# Shaping a helical minibinder for a fibronectin type III domain-containing protein

Target, a fibronectin type III domain-containing protein from Streptosporangiales: MTALAPRALKVTADQGALVELRWTLPADARRYPVVLQRSPVKKGEQAITALTQGTTSTRVAGLDPDAGYCFLVGVPLRISESTTVAWSKPTCIRGAVARSAQ

Starting minibinder, 92 residues: NEDDEAERALIAAFISVASLPDKEKRRQLKEVLKEIADSKGFPRFLREMARDLASALEALEKADSKEEKKEAKKQFEKQLSQMLAMLRFFDQ

Backbone model:
């Protein structure tokens, strides 16, 4: 079901502490919830953010303007099995490198 | 099937606890979140959401100033809403 993964994930605005992301969803993926994974995170910050069904953009706030980050967007297909998310390719800002992509 | 019964019971417990008054909700939610985070029957993203929410609850409990409590409560409620919406979608 990797055919359901979000596509063309990109950063459409970077204001340092605030970043806007956009992506496309395959038609069959639109009925599922969307999750955002960001790294790195500090204690107390969300590693996983749940977005509403069919979402194709989001704003990420509270970032360190001088730090690099990587983002993944995924479509969870089930919650009863250990490997059930169709993940996008990662996109990164400010020189970060995705070392352990899914 | 029978392997799903424990996970479905935890989902139902989480949804039930989310509707309790704040003080009682926080105590019971810690227990449910730990069980979700430790359960290999849940996908990794959901276990991470449970850990994030448990950390937000811990931050709320440890907040000392009025401003820290206000911010911690905002983050806790946001994450609780996100996890509740996720679980309700799949509980259907």
């Amino acid at each position: 079901m990797t055919a359901l993964a979000p596509r063309a994930l990109k950063v459409t605005a970077d204001q340092g502490a605030l970043v806007e992301l956009r992506w496309t969803l395959p038609a069959d993926a639109r009925r599922y919830p969307v999750v955002l994974q960001r790294s790195p995170v500090k204690k107390g910050e969300q590693a996983i953010t749940a977005l509403t069904q069919g979402t194709t953009s989001t704003r990420v706030a509270g970032l360190d303007p001088d730090a690099g980050y990587c983002f993944l967007v995924g479509v969870p297909l089930r919650i009863s099995e250990s490997t059930t998310v169709a993940w996008s390719k990662p996109t990164c800002i400010r020189g970060a490198v995705a070392r352990s992509a899914q | 099937n029978e392997d799903d019964e424990a996970e479905r019971a935890l989902i139902a417990a989480f949804i039930s606890v989310a509707s309790l008054p704040d003080k009682e909700k926080r105590r019971q939610l810690k227990e449910v979140l730990k069980e979700i985070a430790d359960s290999k029957g849940f996908p990794r993203f959901l276990r991470e959401m449970a850990r994030d929410l448990a950390s937000a609850l811990e931050a709320l409990e440890k907040a000392d100033s009025k401003e820290e409590k206000k911010e911690a409560k905002k983050q806790f409620e946001k994450q609780l809403s996100q996890m509740l919406a996720m679980l309700r979608f799949f509980d259907q």

The site spans strands and loops of the target. Its P33, V35, P76, I79 and V85 offer a nonpolar surface, while the stretch from its Q46 to A50 offers hydrogen bonds, mostly through the backbone. The binder meets both mainly with helices 3 and 4.

All structures and effects on binding here are computed by structure prediction, not measured. Each mutant is built on the best design so far and compared with it, and swaps carry forward only where stated.

## Helix 4 and the core of the interface

The first mutant is D4E+Q79A+Q82D+F89D. In the starting binder, D4 grazes target S80, Q79 rests against target Q46, and F89 covers target Y32 and P33. Binder Q82 hydrogen-bonds to target Q46 and the backbone of target A50. For this mutant, predicted binding is far lower, and no reliable bound arrangement emerges. Replacing a ring with a charge at position 89 is a plausible cause, but the swaps cannot be judged separately.

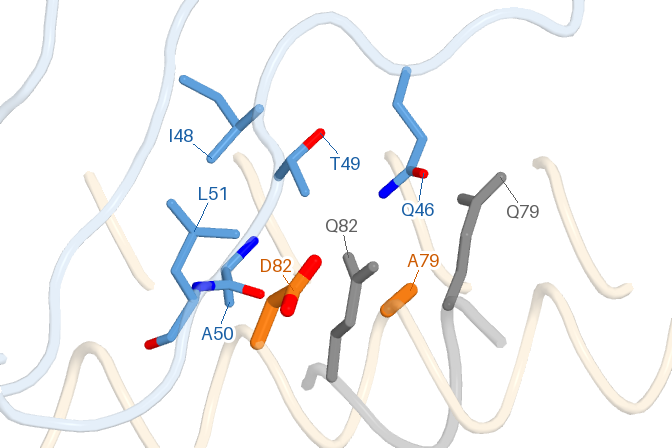
Q82D and Q79A, overlaid on the earlier pose near target Q46 and A50, with old side chains gray, new ones orange and target residues blue. These views use one predicted model apiece and draw its polar contacts as dashes; only those that persist from model to model count as bonds in the text.

Q82T changes only the glutamine that bridges target Q46 and A50. In the modelled complex, this mutant binds much less favorably than the starting design and has no well-defined position. Threonine is short and branches close to the backbone, so its hydroxyl probably cannot make the same bridge.

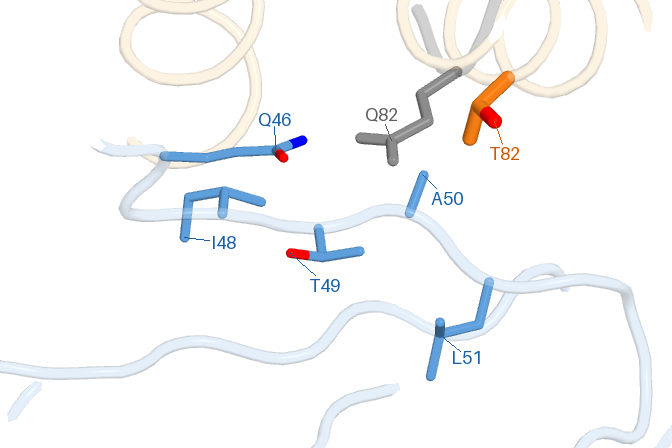
Q82T beside target Q46, T49 and A50.

F90L replaces a ring that lies against target P33, P76, L77, R78 and I79. The mutant is predicted to bind far less strongly, and its placement is uncertain. Leucine is also hydrophobic, which suggests that this surface needs the breadth of the ring as well as its nonpolar character.

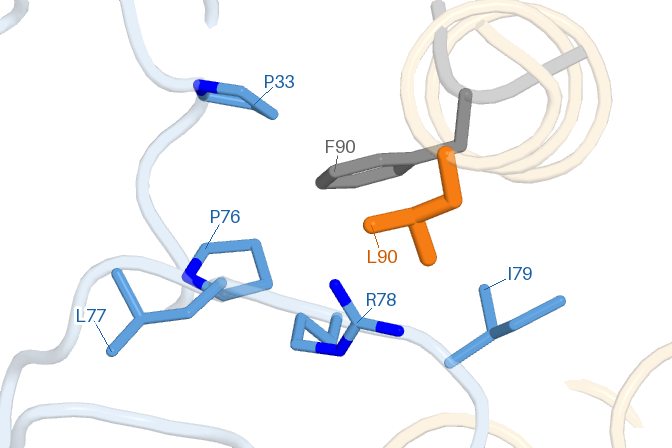
F90L with target P33 and P76 through I79.

## Helix 3 and the loop before it

M49L alters a helix 3 residue that touches target I48 and A50. Predicted affinity is greatly diminished, leaving no dependable contacts to inspect. The flexible, unbranched methionine may settle against this strand in a way that the forked leucine cannot.

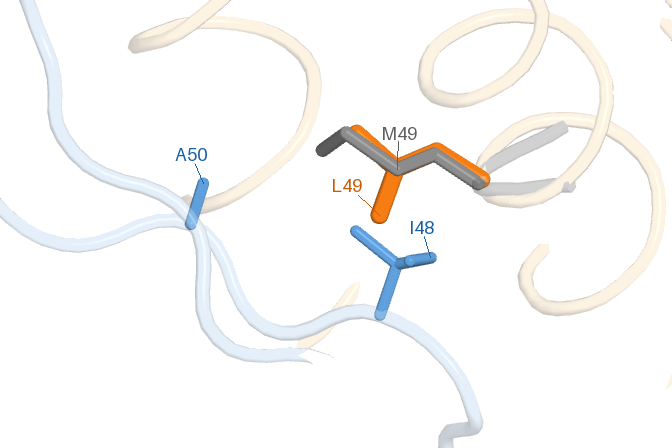
M49L next to target I48 and A50.

E48Q removes the charge from a side chain lying against target A47 and I48. The computed outcome is a gain in binding, and this mutant becomes the best design so far. Binder Q48 keeps those contacts and also reaches target Q102. A neutral amide probably costs less to shield from water than a carboxylate, and the added contact may help.

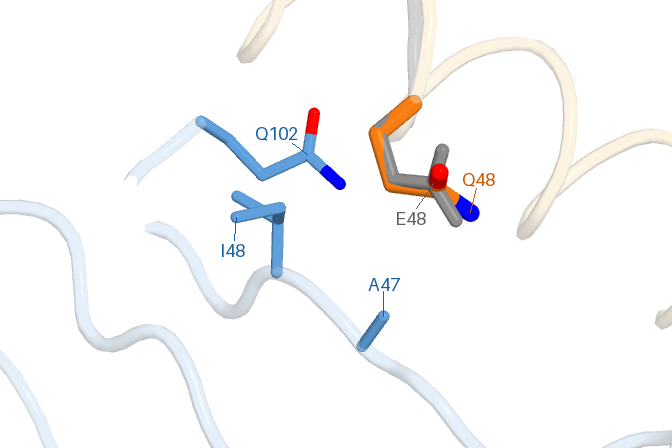
E48Q among target A47, I48 and Q102.

P43A changes a loop residue that leans on target I79. The swap is predicted to favor binding and is carried forward with E48Q. Binder A43 still touches target I79 and now forms a backbone-to-backbone hydrogen bond with it. Proline has no backbone NH, so the likely benefit is a donor that lets the binder and target loops pair.

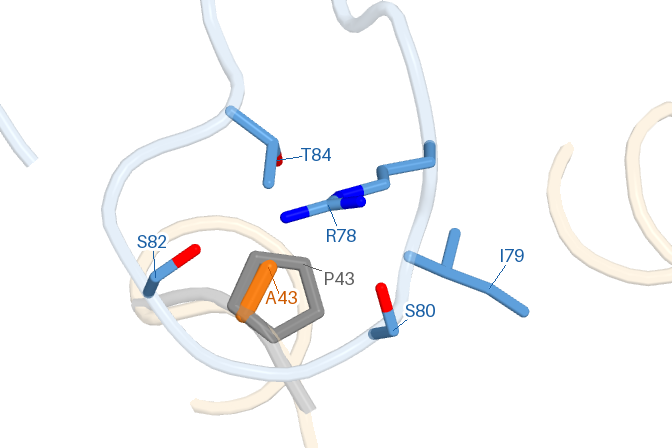
P43A beside target R78, I79 and S80.

## Around target I79 and A47

D91I places a hydrophobic residue near the end of helix 4, where the aspartate has no lasting contact with the target. Predicted binding is about steady, and the swap is not kept. Binder I91 only brushes target I79, while binder F45 loses touch with target V35. Position 91 seems too peripheral to bury much surface.

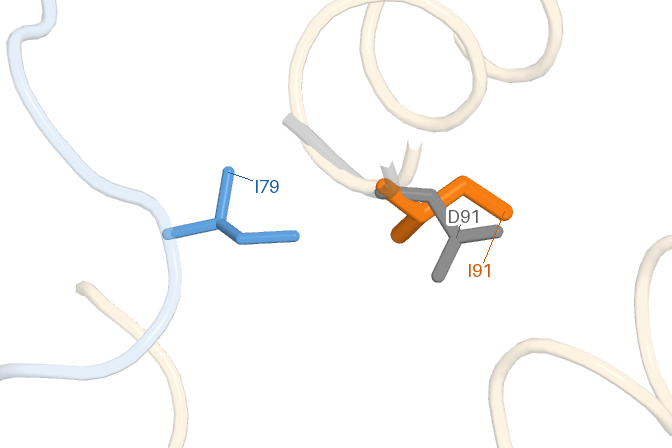
D91I and target I79.

D52N alters a helix 3 aspartate that sits against target Q46 and A47 and hydrogen-bonds to the backbone of target A47 and I48. In the modelled complex, the mutant binds much less favorably than the best design so far. Binder N52 keeps the bond to target I48 but loses the one to A47, and neighboring contacts rearrange. A carboxylate can accept hydrogen bonds on both oxygens, which probably suits consecutive backbone NH groups better than an amide does.

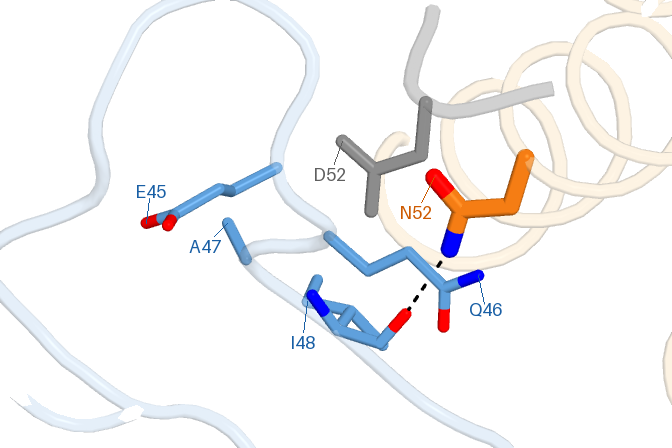
D52N along target E45, Q46, A47 and I48.

A43Y puts a large ring on the loop residue that touches target I79 and pairs with its backbone. The mutant is expected to bind far less strongly. The backbone bond survives, but the side chain leaves target I79 for V85, and binder F89 picks up target R31. The bond alone is apparently insufficient, and tyrosine may be too bulky to tuck in as alanine does.

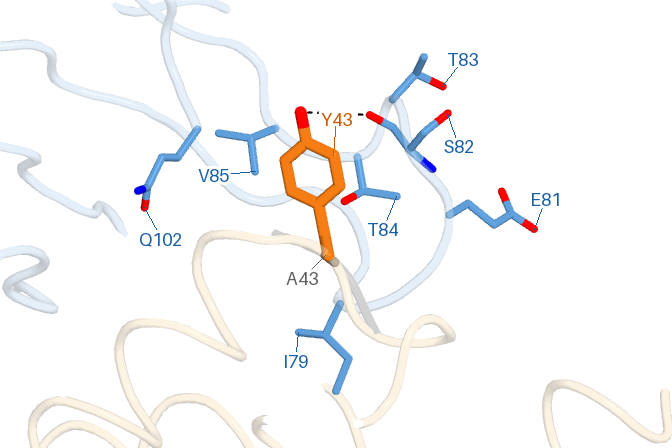
A43Y near target I79, T84 and V85.

## The target-facing side of helix 3

G41H+L46Q+Q48F+M49Y changes the loop and helix together. Binder G41 pairs with the backbone of target E81, and binder L46 touches target I79. Binder Q48 and M49 both meet target I48, the former also touching target A47. Predicted affinity falls steeply, and no convincing complex forms. Crowding by the new rings and a polar group at position 46 could each contribute, though neither is tested alone.

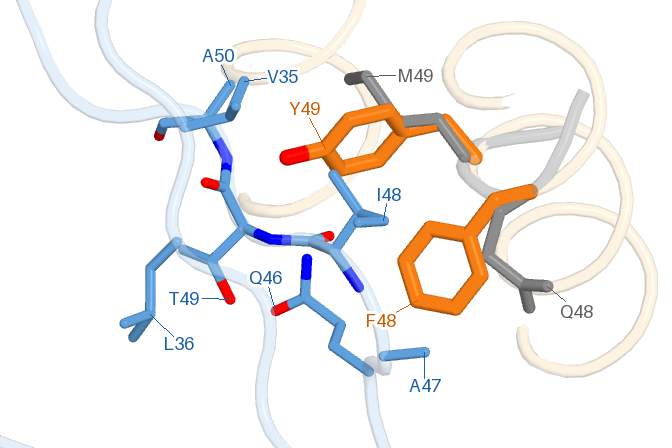
Q48F and M49Y, overlaid on the earlier pose near target A47, I48 and A50.

D52Y returns to the aspartate that holds the backbone of target A47 and I48. The computed outcome is a large loss of binding, with no trustworthy placement. As with asparagine, the missing carboxylate is a likely cause, here perhaps compounded by bulk.

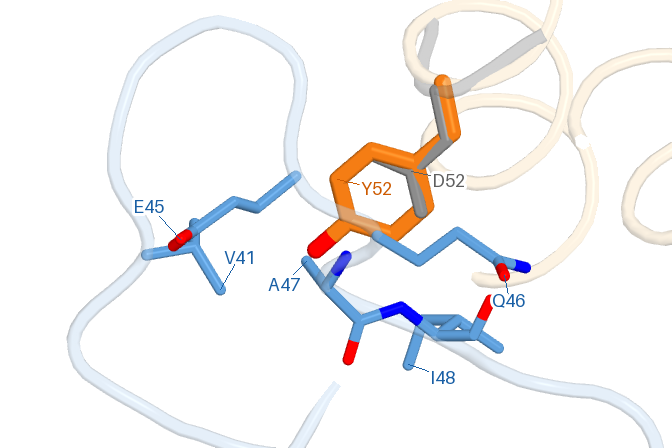
D52Y, overlaid on the earlier pose beside target Q46, A47 and I48.

F45E replaces the ring nestled among target V35, P76, I79 and V85. This swap strongly disfavors binding in the prediction, and the binder finds no definite position. Glutamate would bring a charge into a nonpolar patch, probably giving up bound water for little in return.

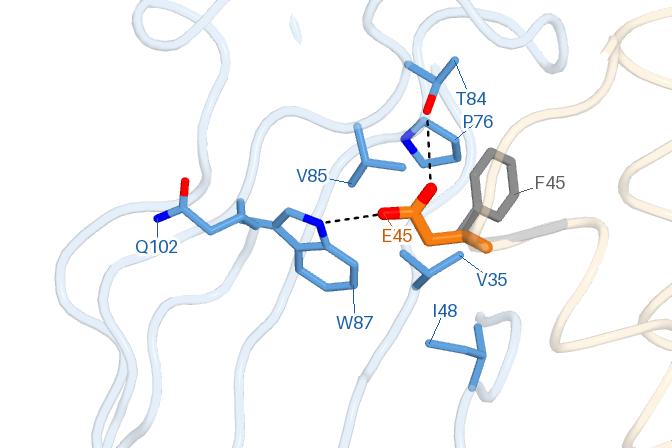
F45E facing target V35, P76 and V85.

## The polar stretch and the nonpolar patch

Q82Y puts an aromatic residue in place of the bridge between target Q46 and A50. For this mutant, predicted binding is far lower. Binder Y82 lies along target A50, L51 and T52 without the former hydrogen bonds. Elsewhere, binder L87 gains target I79 and binder M86 loses target P76. The new packing apparently cannot replace the polar bridge.

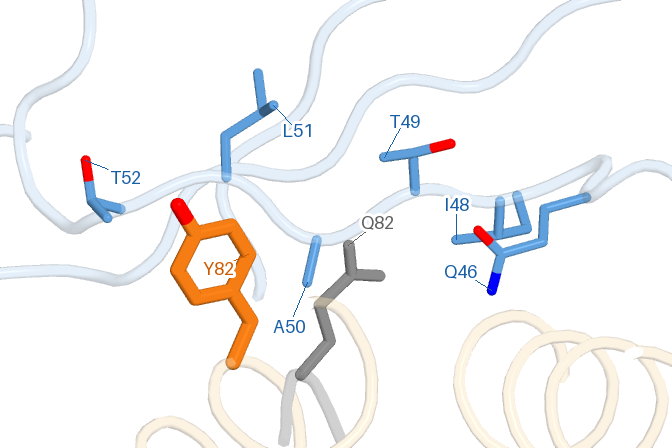
Q82Y with target Q46, A50, L51 and T52.

F45M+L46S+Q79L+F90Y alters binder F45, L46 and F90, which surround target I79 on the nonpolar patch, and binder Q79, which touches target Q46. As modelled, the mutant binds much less favorably than the best design so far, and its contacts cannot be assigned reliably. A smaller, more polar surface around the patch may be responsible, but no single swap can be blamed.

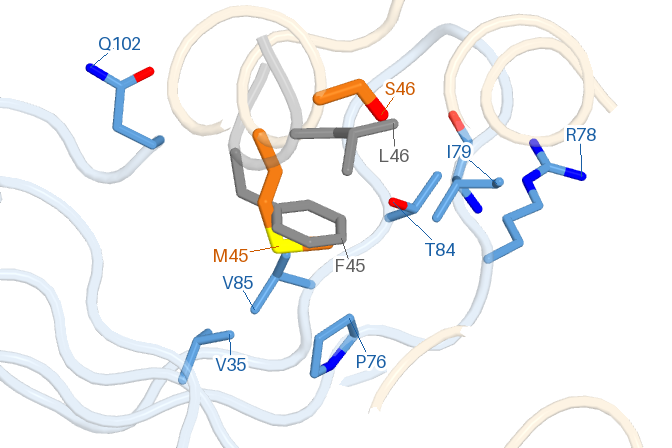
F45M and L46S, overlaid on the earlier pose near target V35, P76, I79 and V85.

L46I moves the branch point of a side chain that touches target I79. The mutant is predicted to bind about as strongly as the best design so far, so leucine stays. Binder I46 makes the same contact, suggesting some freedom of shape when size and hydrophobicity are preserved.

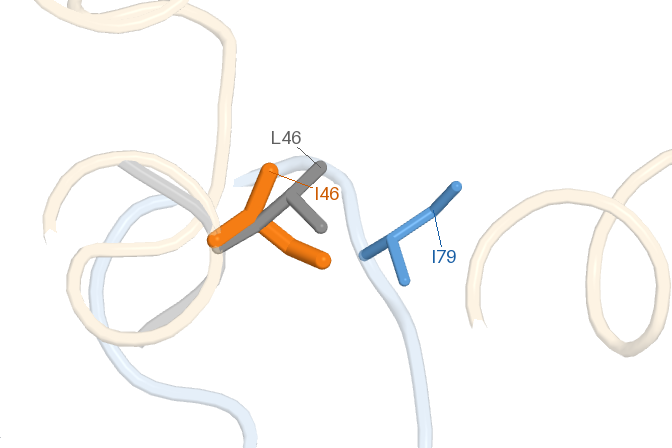
L46I against target I79.

I11V+L46T+Q48K+F90L spans several helices. Binder I11 grazes target I79, binder L46 and F90 press against it, and binder Q48 meets target A47 and I48. Predicted affinity is sharply diminished, with no credible bound arrangement. F90L was damaging alone and could account for this, while the effects of its companions remain unresolved.

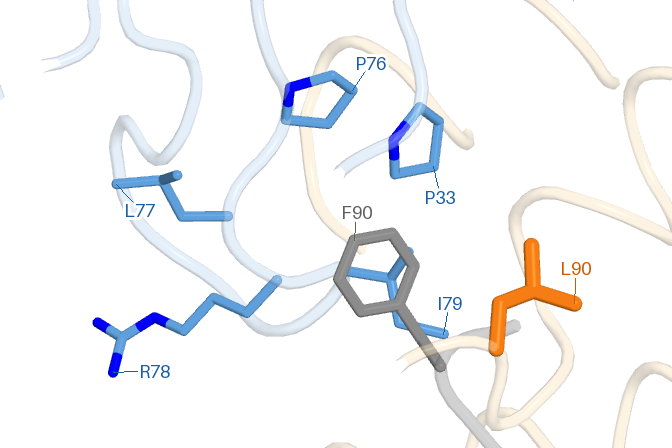
F90L, overlaid on the earlier pose by target P33, P76 and I79.

## Helix 4 and the rim of the site

V17A+F42L+Q79A+Q82D combines peripheral and central swaps. Binder V17 has no persistent target contact, and binder F42 skims target I79, S80 and E81. Binder Q79 touches target Q46, which binder Q82 bridges to target A50. The computed outcome is a gain in binding, and all four swaps are carried forward.

Binder D82 preserves the bridge and adds contact with target T49, while binder A79 still touches target Q46. Binder L42 extends its light contact to target S82, and binder A17 stays out of the interface. Target V35 now meets binder M86 instead of F45, and M86 leaves target P76. Aspartate may supply a more compact bridge, but the credit belongs to the set. Q79A and Q82D also appeared in the first mutant, so that loss probably reflects F89D, D4E or the different background.

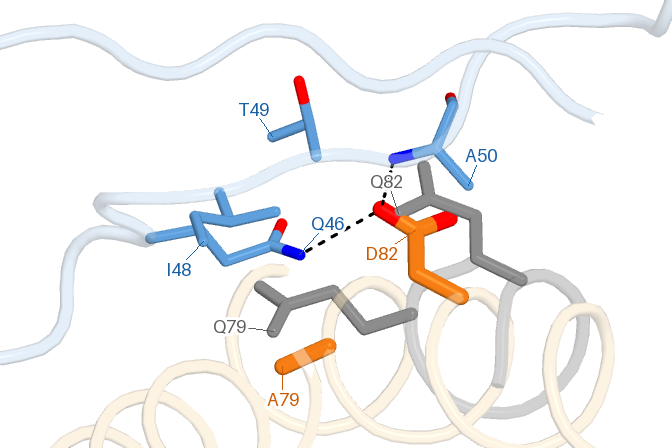
Q82D and Q79A beside target Q46, T49 and A50.

L42F+E58D+A79N+F90L restores the original residue at position 42, where leucine skims the target loop from I79 to S82. It also changes binder E58, which has no regular target contact, binder A79 beside target Q46, and the ring spanning target P33 and P76 through I79. The combination is predicted to disfavor binding strongly.

Contacts at binder positions 42, 58 and 79 change little. Binder L90 keeps target P33, P76 and I79 but misses L77 and R78. Target I79 also loses binder F45 while gaining binder I11, L87 and D91. The shorter reach of leucine is a likely contributor, consistent with the result for F90L alone.

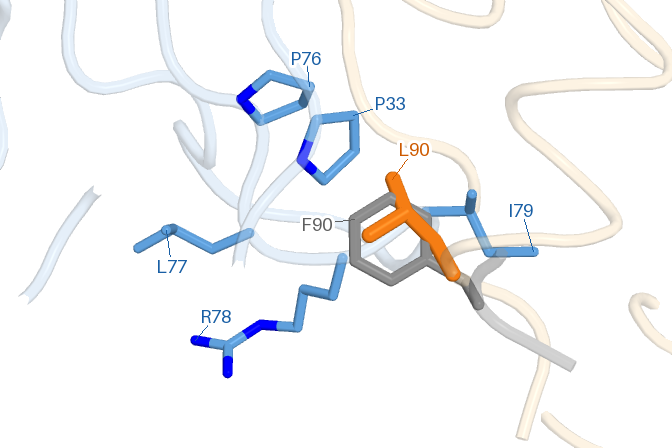
F90L among target P33, P76, L77, R78 and I79.

M86I replaces a helix 4 methionine that reaches target P33 and V35. For this mutant, predicted binding is far lower. Binder I86 makes no sustained contact, the binder shifts, and its G41 loses the backbone bond to target E81. The shorter, branched side chain probably cannot span the gap, unsettling even distant parts of the interface.

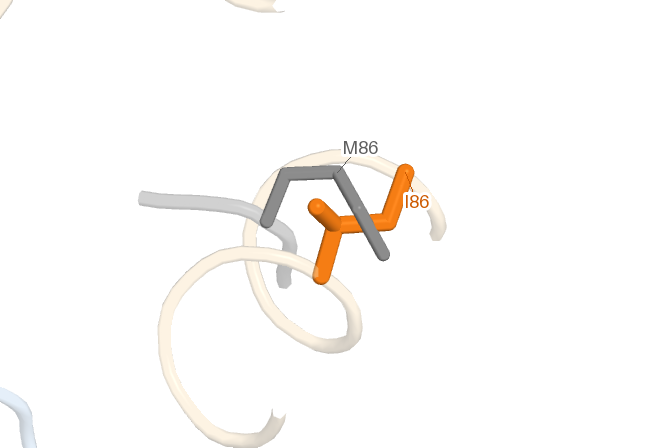
M86I, with the earlier binder overlaid on the new pose and no target residue near enough to draw.

## What the target asks of a binder

The best design overall is V17A+F42L+P43A+E48Q+Q79A+Q82D. Its interface is modelled with confidence, and it is predicted to bind far better than the starting design.

Its sequence: NEDDEAERALIAAFISAASLPDKEKRRQLKEVLKEIADSKGLARFLRQMARDLASALEALEKADSKEEKKEAKKQFEKALSDMLAMLRFFDQ

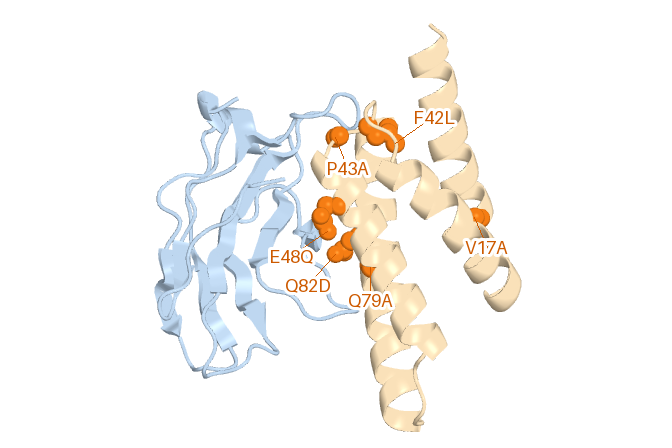
The whole final complex, with the target pale blue, the binder pale orange and side chains that differ from the start as orange spheres.

On the target's nonpolar patch, the predictions favor phenylalanine at binder positions 45 and 90, with leucine or isoleucine at 46. They also favor long, flexible methionines at 49 and 86, where even hydrophobic branched replacements fare badly. Binder F89 covers target Y32 and P33, although its contribution is never isolated.

Along the target's Q46 to A50 stretch, they favor well-placed hydrogen-bonding groups: aspartate at binder position 52, and glutamine or, in the final combination, aspartate at 82. Neutral glutamine is preferred to glutamate at binder position 48. In the binder loop, alanine at 43 offers both a free backbone NH and a small side chain for target I79, while binder G41 pairs with target E81.

The changes to avoid, on these predictions, are charge on the nonpolar patch, tyrosine at binder positions 43, 52 or 82, and seemingly mild swaps that alter reach or bonding geometry, such as M49L, D52N, Q82T, M86I and F90L.